# Side-chain choices for a minibinder against a tetratrico peptide repeat protein

The target is a tetratrico peptide repeat group 5 domain-containing protein from Rhodobacterales.

Target sequence: MTDLDAQLRAAHDSGDAPALVALYKQAALATKTPDARGFYLTHAFIFALETGHPETAGLRAQLVAMGRELTMSHP

Starting binder sequence: SVKRRYGIVVKLIKNAKDGIKIAKKAKKQVDDKRKKKKIKKAIEEGEDYYEIIEDLFDNLDEDSDDYEDTLKEILGNLFKALLAIARALYLAQ

Co-folded model of the target and the binder:
């Protein structure tokens, strides 16, 4: 938990968008709580969408599968 | 871009607000008084950061020289709020 927390803070401070996407996905995989998992995946998706990250479509699909559909698909 | 960052900030604020509601619901299902107190503290941390975010967002001015810096500050506080909320959810499982 603390190592992941430190890595997230460092990635945020450096503005490393690929790292933020990867780390929020890692946080989602590490948690045992479905609500926290969805919460972290939503965060990863939003950063991926902002940067045009290759994982954007995959992250959206994961959120849809969890019943957490996002309405920001329109311009 | 600054316009894209604004849209992401709005969505993250909504995610944080929803997360606080989820954490409060989860806390109600916990019987252990010591654990419930820890969950409450984590929720209060998230709420404290959320309050800062609301103040910054309410004063956000597209025409201000501080616009981009304010958006970055909102994002920094969102990160802290989201981590506090995640801790509350973890404790409540």

Every structure and every effect on binding described here is computed rather than measured.

## The two contact helices and the tail

Candidate 1 is N15R/F79D. In the starting binder, Asn15 rests against target Phe39 and Thr42, and Phe79 against target Leu8 and Arg9. Is there any binding penalty?

Prediction: Yes, a penalty, so the starting design remains the current lead. The binder cannot be placed reliably, leaving no contacts to explain why.

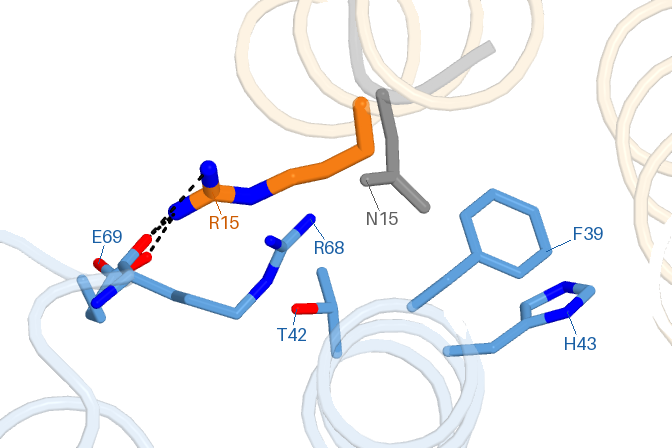
N15R near target Phe39, Thr42 and His43, with the old side chain gray, the new one orange and target residues blue. Only one of the repeated predictions is pictured each time, with dashes for its possible hydrogen bonds; the text goes by what most predictions agree on, which may be fewer bonds.

Candidate 2 is I8M/L12R/Q93N. Binder Ile8 touches target Ile46 and Glu50, Leu12 touches target His43 and Ile46, and Gln93 hydrogen-bonds to target Thr33. How would you characterise the outcome?

Prediction: Essentially unchanged binding, and the current lead stays. Met8 adds target Leu49, Arg12 forms a salt bridge with target Glu50, and Asn93 bonds to the target backbone at Ala30 and Lys32. Binder Arg4 loses target Glu50, so gains and losses may cancel.

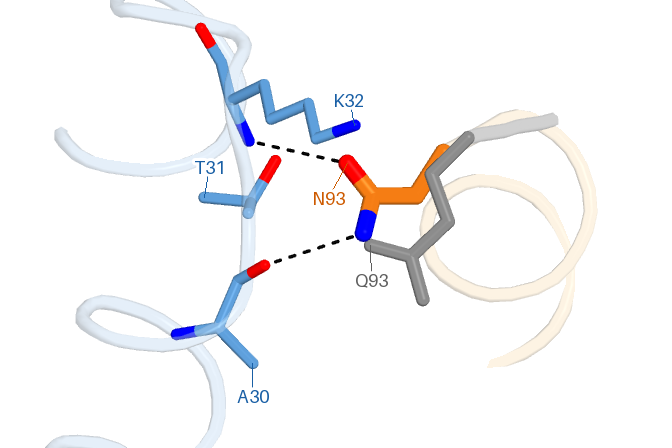
Q93N near target Ala30, Thr31 and Lys32, with the old binder overlaid on the new pose.

Candidate 3 is I8L/A86L. Binder Ile8 meets target Ile46 and Glu50, while Ala86 meets target Tyr40. Does the pair strengthen binding?

Prediction: No, binding stays about the same, and neither mutation is kept. Leu8 has the same partners and Leu86 adds target Tyr24, suggesting room for extra bulk but little reward.

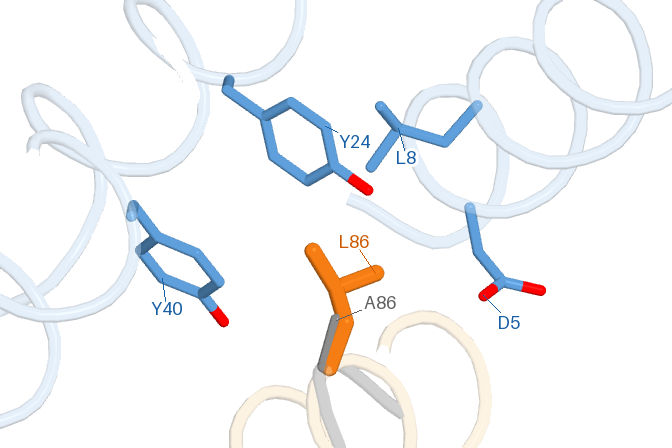
A86L near target Tyr24 and Tyr40, with the old binder overlaid on the new pose.

Candidate 4 is L12T/L82W. Binder Leu12 lies against target His43 and Ile46, and Leu82 against target Phe39 and His43. If we swap these in, does the binder hold on any differently?

Prediction: Not really, so the current lead stands. Trp82 hydrogen-bonds to target His43 and reaches Ile46 and Phe47, while Thr12 keeps only target Ile46. The larger residue may compensate for the smaller.

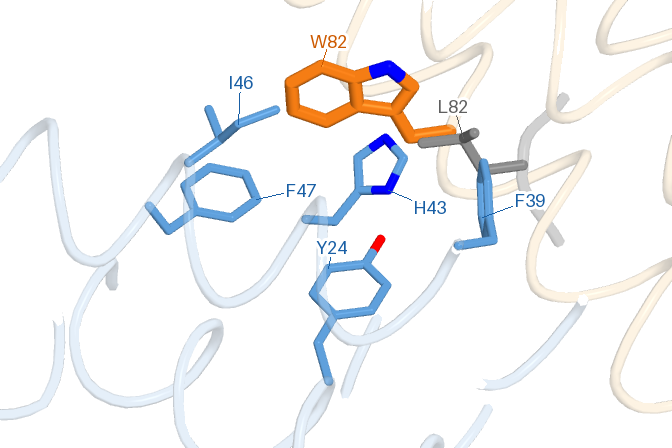
L82W among target Phe39, His43, Ile46 and Phe47.

Candidate 5 is I22M/L82P. Binder Ile22 touches target Asp35, and Leu82 touches target Phe39 and His43. How does this binder compare with the current lead?

Prediction: It binds comparably and is set aside. Met22 picks up target Phe39 as Pro82 loses it, perhaps an even trade, although proline usually strains a helix.

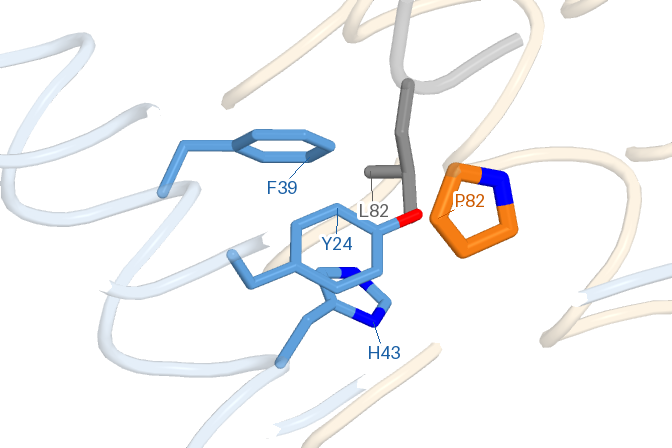
L82P beside target Tyr24, Phe39 and His43.

Candidate 6 is R4M/Y90M/Q93D. Binder Arg4 hydrogen-bonds to the target backbone at Leu49 and Glu50, Tyr90 has no consistent partner, and Gln93 bonds to target Thr33. Does binding pay a price?

Prediction: None; it gains greatly, and this becomes the current lead. The binder shifts, and Met4 makes no lasting contact. Met90 settles against target Met1, Leu4 and Asp5, while Asp93 hydrogen-bonds to target Thr31, Thr33 and the Lys32 backbone. A flexible hydrophobe plausibly suits the first patch and a carboxylate the loop's hydrogen-bond donors, but their contributions are not separated here.

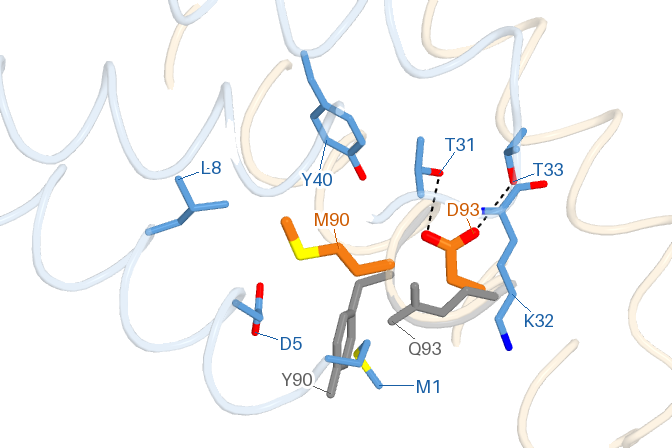
Q93D and Y90M near target Met1, Asp5, Thr31 and Thr33, with the old binder overlaid on the new pose.

## Around target Asp35 and Phe39

Candidate 7 is I22Y/D93Q. Binder Ile22 now touches target Asp35 and Ala36, and Asp93 engages the target loop from Thr31 to Thr33. How would you describe the effect?

Prediction: Impaired binding, so both are dropped. Tyr22 trades target Ala36 for Phe39, and Gln93 retains only target Thr31. Binder Asn15 also loses its bonds to target His43 and Arg68, so thinner hydrogen bonding is a likely cause.

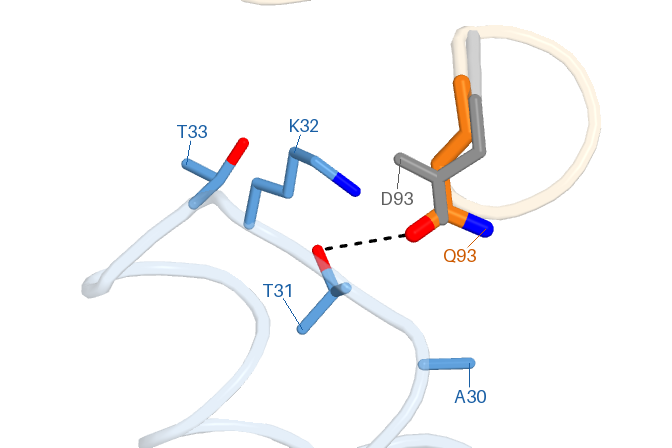
D93Q beside target Thr31, Lys32 and Thr33.

Candidate 8 is N15I/K25T. Binder Asn15 hydrogen-bonds to target His43, Arg68 and the Phe39 backbone, while Lys25 forms a salt bridge with target Asp35. Do these mutations tighten binding?

Prediction: No, binding gets much weaker, and the current lead stays. Ile15 still touches target Phe39 and Thr42, but its side chain cannot hydrogen-bond, and Thr25 has no regular partner. Both polar losses may matter.

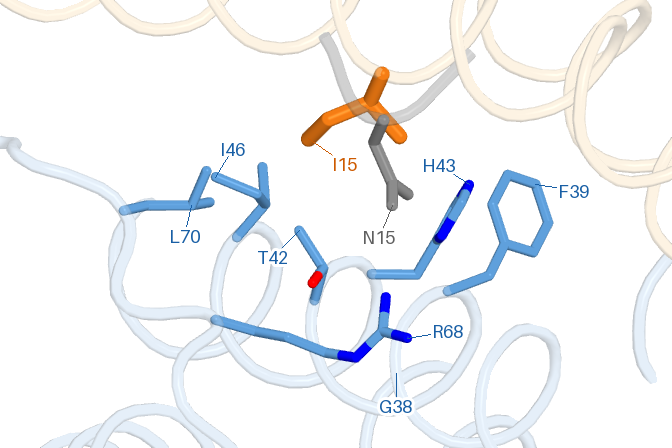
N15I among target Phe39, Thr42, His43 and Arg68.

Candidate 9 is I22H, replacing the binder isoleucine that lies against target Asp35 and Ala36. With histidine there, does the grip change?

Prediction: Yes, it loosens, so Ile22 stays. His22 hydrogen-bonds to target Asp35 but leaves Ala36. Binder Arg87 and Asp93 also lose contacts with target Asp5 and Lys32 respectively, which the new bond apparently cannot repay.

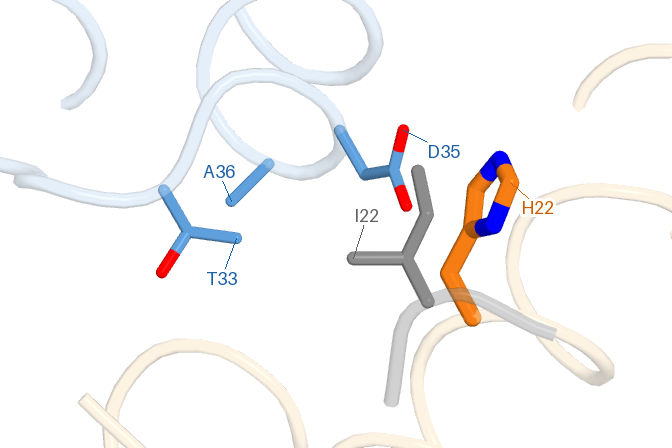
I22H near target Thr33, Asp35 and Ala36.

Candidate 10 is N15V, changing only the binder asparagine that bonds to target Phe39, His43 and Arg68. How does it fare against the current lead?

Prediction: It binds worse and is dropped. Val15 preserves packing against target Phe39 and Thr42 without the hydrogen bonds. This suggests that the site needs polar groups as well as a side chain that fits.

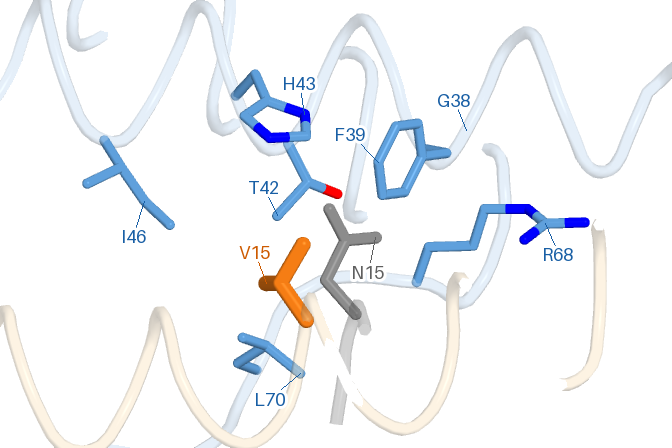
N15V among target Phe39, Thr42, His43 and Arg68.

## Along the target helix from Ala36 to Glu50

Candidate 11 is M4R/L75R. Neither Met4 nor Leu75 of the binder touches the target consistently. Is there any penalty for the arginines?

Prediction: None; they bring a bonus, and both enter the current lead. Arg75 forms a salt bridge with target Glu50, while Arg4 has no settled partner in this model. Charge pairing is the likelier explanation, though neither mutation is tested alone.

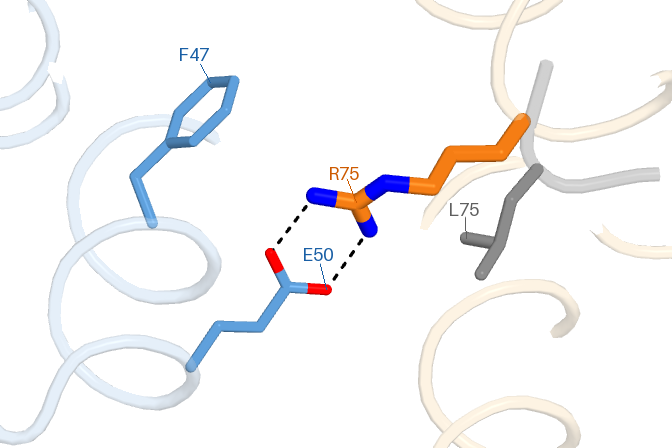
L75R beside target Phe47 and Glu50.

Candidate 12 is K11S/L89F. Binder Lys11 touches target Ile46 and pairs with Glu69, while binder Leu89 meets target Ala36, Phe39 and Tyr40. How would you characterise the result?

Prediction: Impaired binding, and neither is kept. Ser11 hydrogen-bonds to target Thr71 but gives up lysine's packing and salt bridge. Phe89 finds no new partners, so it probably offers little compensation.

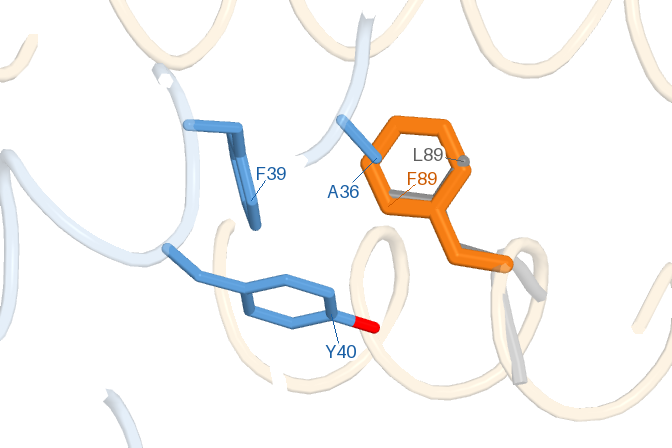
L89F against target Ala36, Phe39 and Tyr40.

Candidate 13 is K11F, again replacing the binder lysine that contacts target Ile46 and Glu69. Does it strengthen binding?

Prediction: Yes, binding strengthens, and Phe11 joins the current lead. Its ring nestles among target Thr42, Phe45, Ile46, Glu69 and Leu70, and binder Arg4 gains target Met72. Covering this largely nonpolar patch appears to be worth more than the salt bridge.

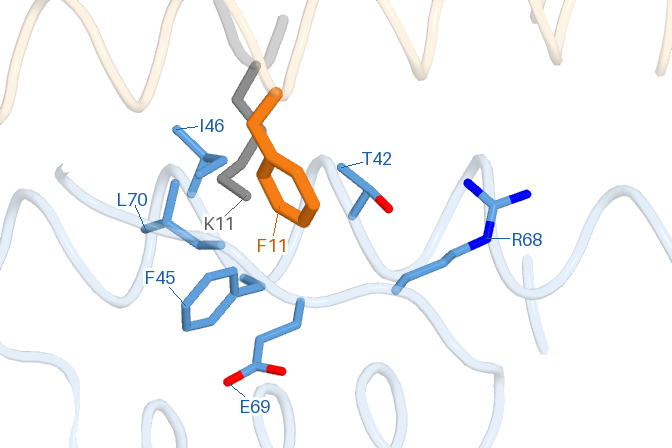
K11F among target Thr42, Phe45, Ile46, Glu69 and Leu70.

Candidate 14 is I85K. Binder Ile85 leans on target Phe39. If we swap in lysine, does the binder hold on differently?

Prediction: Yes, it holds far less well, so Ile85 stays. No dependable arrangement of the complex emerges, so contacts offer no explanation. Burying a charge in a nonpolar spot is a plausible cost.

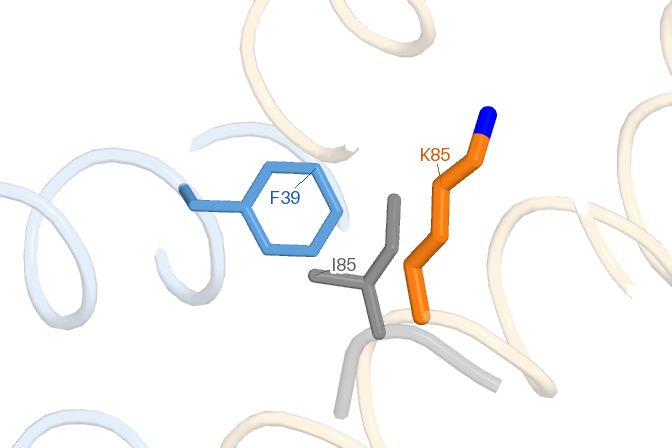
I85K beside target Phe39.

Candidate 15 is F11N/N15T/A26S. Binder Phe11 covers the patch around target Phe45, Asn15 bonds to target Phe39, His43 and Arg68, and Ala26 grazes target Thr33. How does it compare with the current lead?

Prediction: It binds far worse and is discarded. Asn11 only brushes the target, Thr15 packs without the hydrogen bonds, and Ser26 remains peripheral. The losses at binder positions 11 and 15 probably compound.

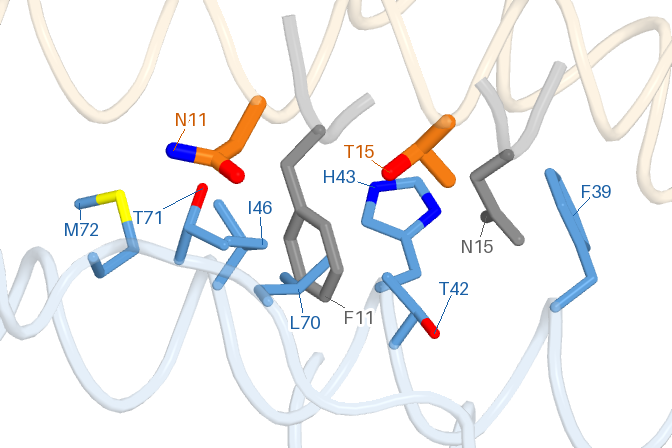
F11N and N15T near target Phe39, Thr42, His43, Ile46 and Leu70.

## The target's first helix and the surface around Ile46

Candidate 16 is F79W/R87Y. Binder Phe79 now touches target Phe47, while Arg87 pairs with target Asp5 and lies near the target's positive Arg9. Any cost to binding?

Prediction: None; binding improves, making this the current lead. Trp79 spans target His12, His43 and Phe47, and Tyr87 rests on target Met1 and Asp5. Broader aromatic packing and relief of charge repulsion could both contribute.

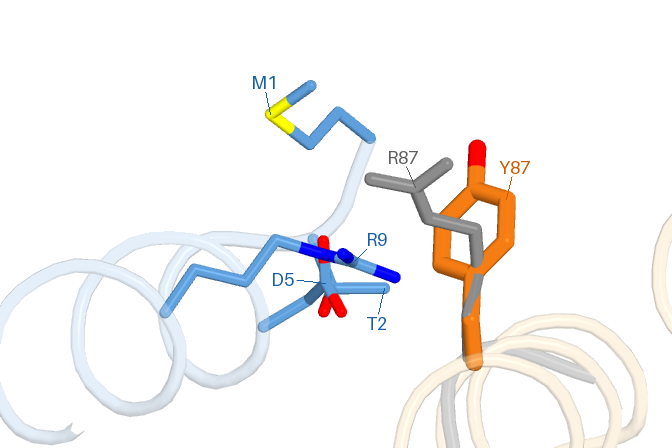
R87Y near target Met1, Asp5 and Arg9.

Candidate 17 is L12F/I85V. Binder Leu12 contacts target Ile46, and Ile85 contacts target Phe39. How would you sum up the effect?

Prediction: Severely impaired binding, so the current lead stands. Phe12 adds target His43 and Val85 keeps target Phe39, but binder Arg4, Ile8 and Phe11 all shed contacts. The ring may displace its neighbours, or valine may pack too loosely; the contacts do not fully explain so large a drop.

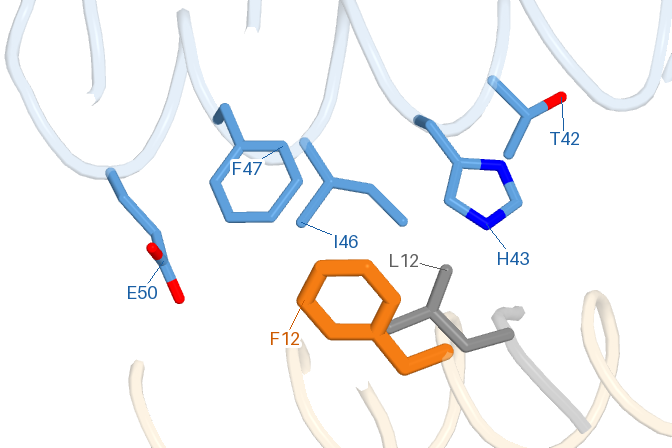
L12F near target His43, Ile46 and Phe47.

Candidate 18 is R4K/Y6T/I8R. Binder Arg4 now bonds to the backbone of target Leu49 and touches Met72. Binder Tyr6 has no regular partner, and Ile8 meets target Ile46 and Glu50. Does this trio strengthen binding?

Prediction: No, binding weakens, and none is kept. Arg8 gains a salt bridge with target Glu50, but Lys4 merely skims target Ser73, and binder Phe11 loses target Arg68 and Glu69. Those losses seem to outweigh the new charge pair.

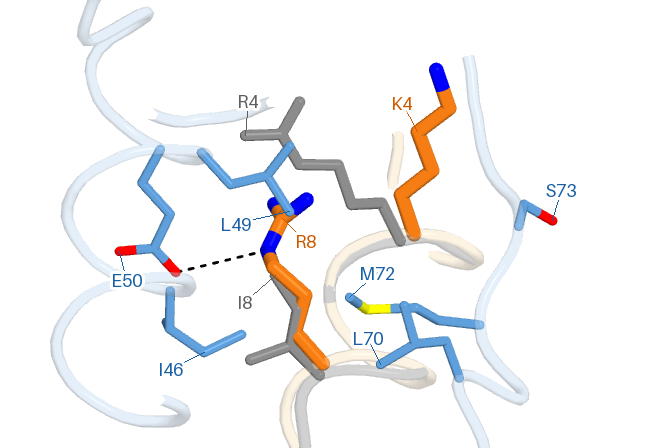
I8R and R4K near target Ile46, Leu49, Glu50, Met72 and Ser73.

Candidate 19 is W79D/M90F. Binder Trp79 covers target His12, His43 and Phe47, while Met90 meets target Leu4, Asp5 and Tyr40. With these swapped in, is the hold any different?

Prediction: Yes, it is far weaker, and both are rejected. Asp79 scarcely reaches the target, Phe90 keeps only target Leu4, and binder Asn15 loses its bond to target His43. A small charged group probably cannot replace the indole, and a rigid ring may fit less well than methionine.

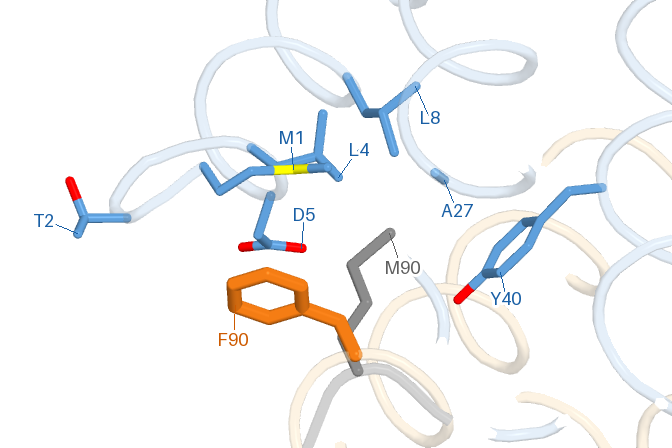
M90F near target Leu4, Asp5 and Tyr40.

## The whole interface

Candidate 16 is the best overall, with predicted binding far better than the start. It carries K11F/L75R/F79W/R87Y/Y90M/Q93D, with binder position 4 back at arginine.

Final sequence: SVKRRYGIVVFLIKNAKDGIKIAKKAKKQVDDKRKKKKIKKAIEEGEDYYEIIEDLFDNLDEDSDDYEDTLKEIRGNLWKALLAIAYALMLAD

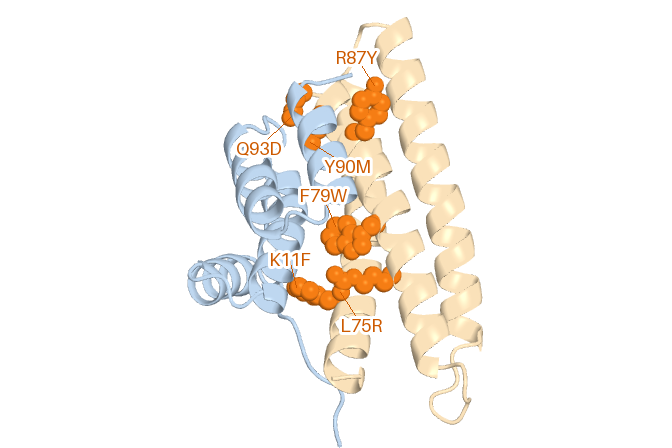
The final complex, with the target pale blue, the binder pale orange and side chains that differ from the start as orange spheres.

On the binder's first helix, the predictions favor an aromatic ring at position 11, against target Phe45, Ile46 and Leu70. They also favor asparagine at 15, bonding to target Phe39, His43 and Arg68, and a nonaromatic hydrophobe at 22. On the third helix, they favor isoleucine at 85 against target Phe39. Single mutations support each of these positions.

Combined mutations point, less certainly, to binder Lys25 and Arg75 opposite target Asp35 and Glu50, a broad aromatic at 79, tyrosine at 87, methionine at 90, and aspartate at 93 for the target's Thr31 to Thr33 loop. Binder positions 82 and 86 appear more tolerant, at least in the starting design.

The predictions disfavor lysine at 85, replacing Asn15, and combinations that put aspartate at 79 or a small polar residue at 11. They also caution against adding a hydrogen bond or salt bridge at the expense of existing contacts.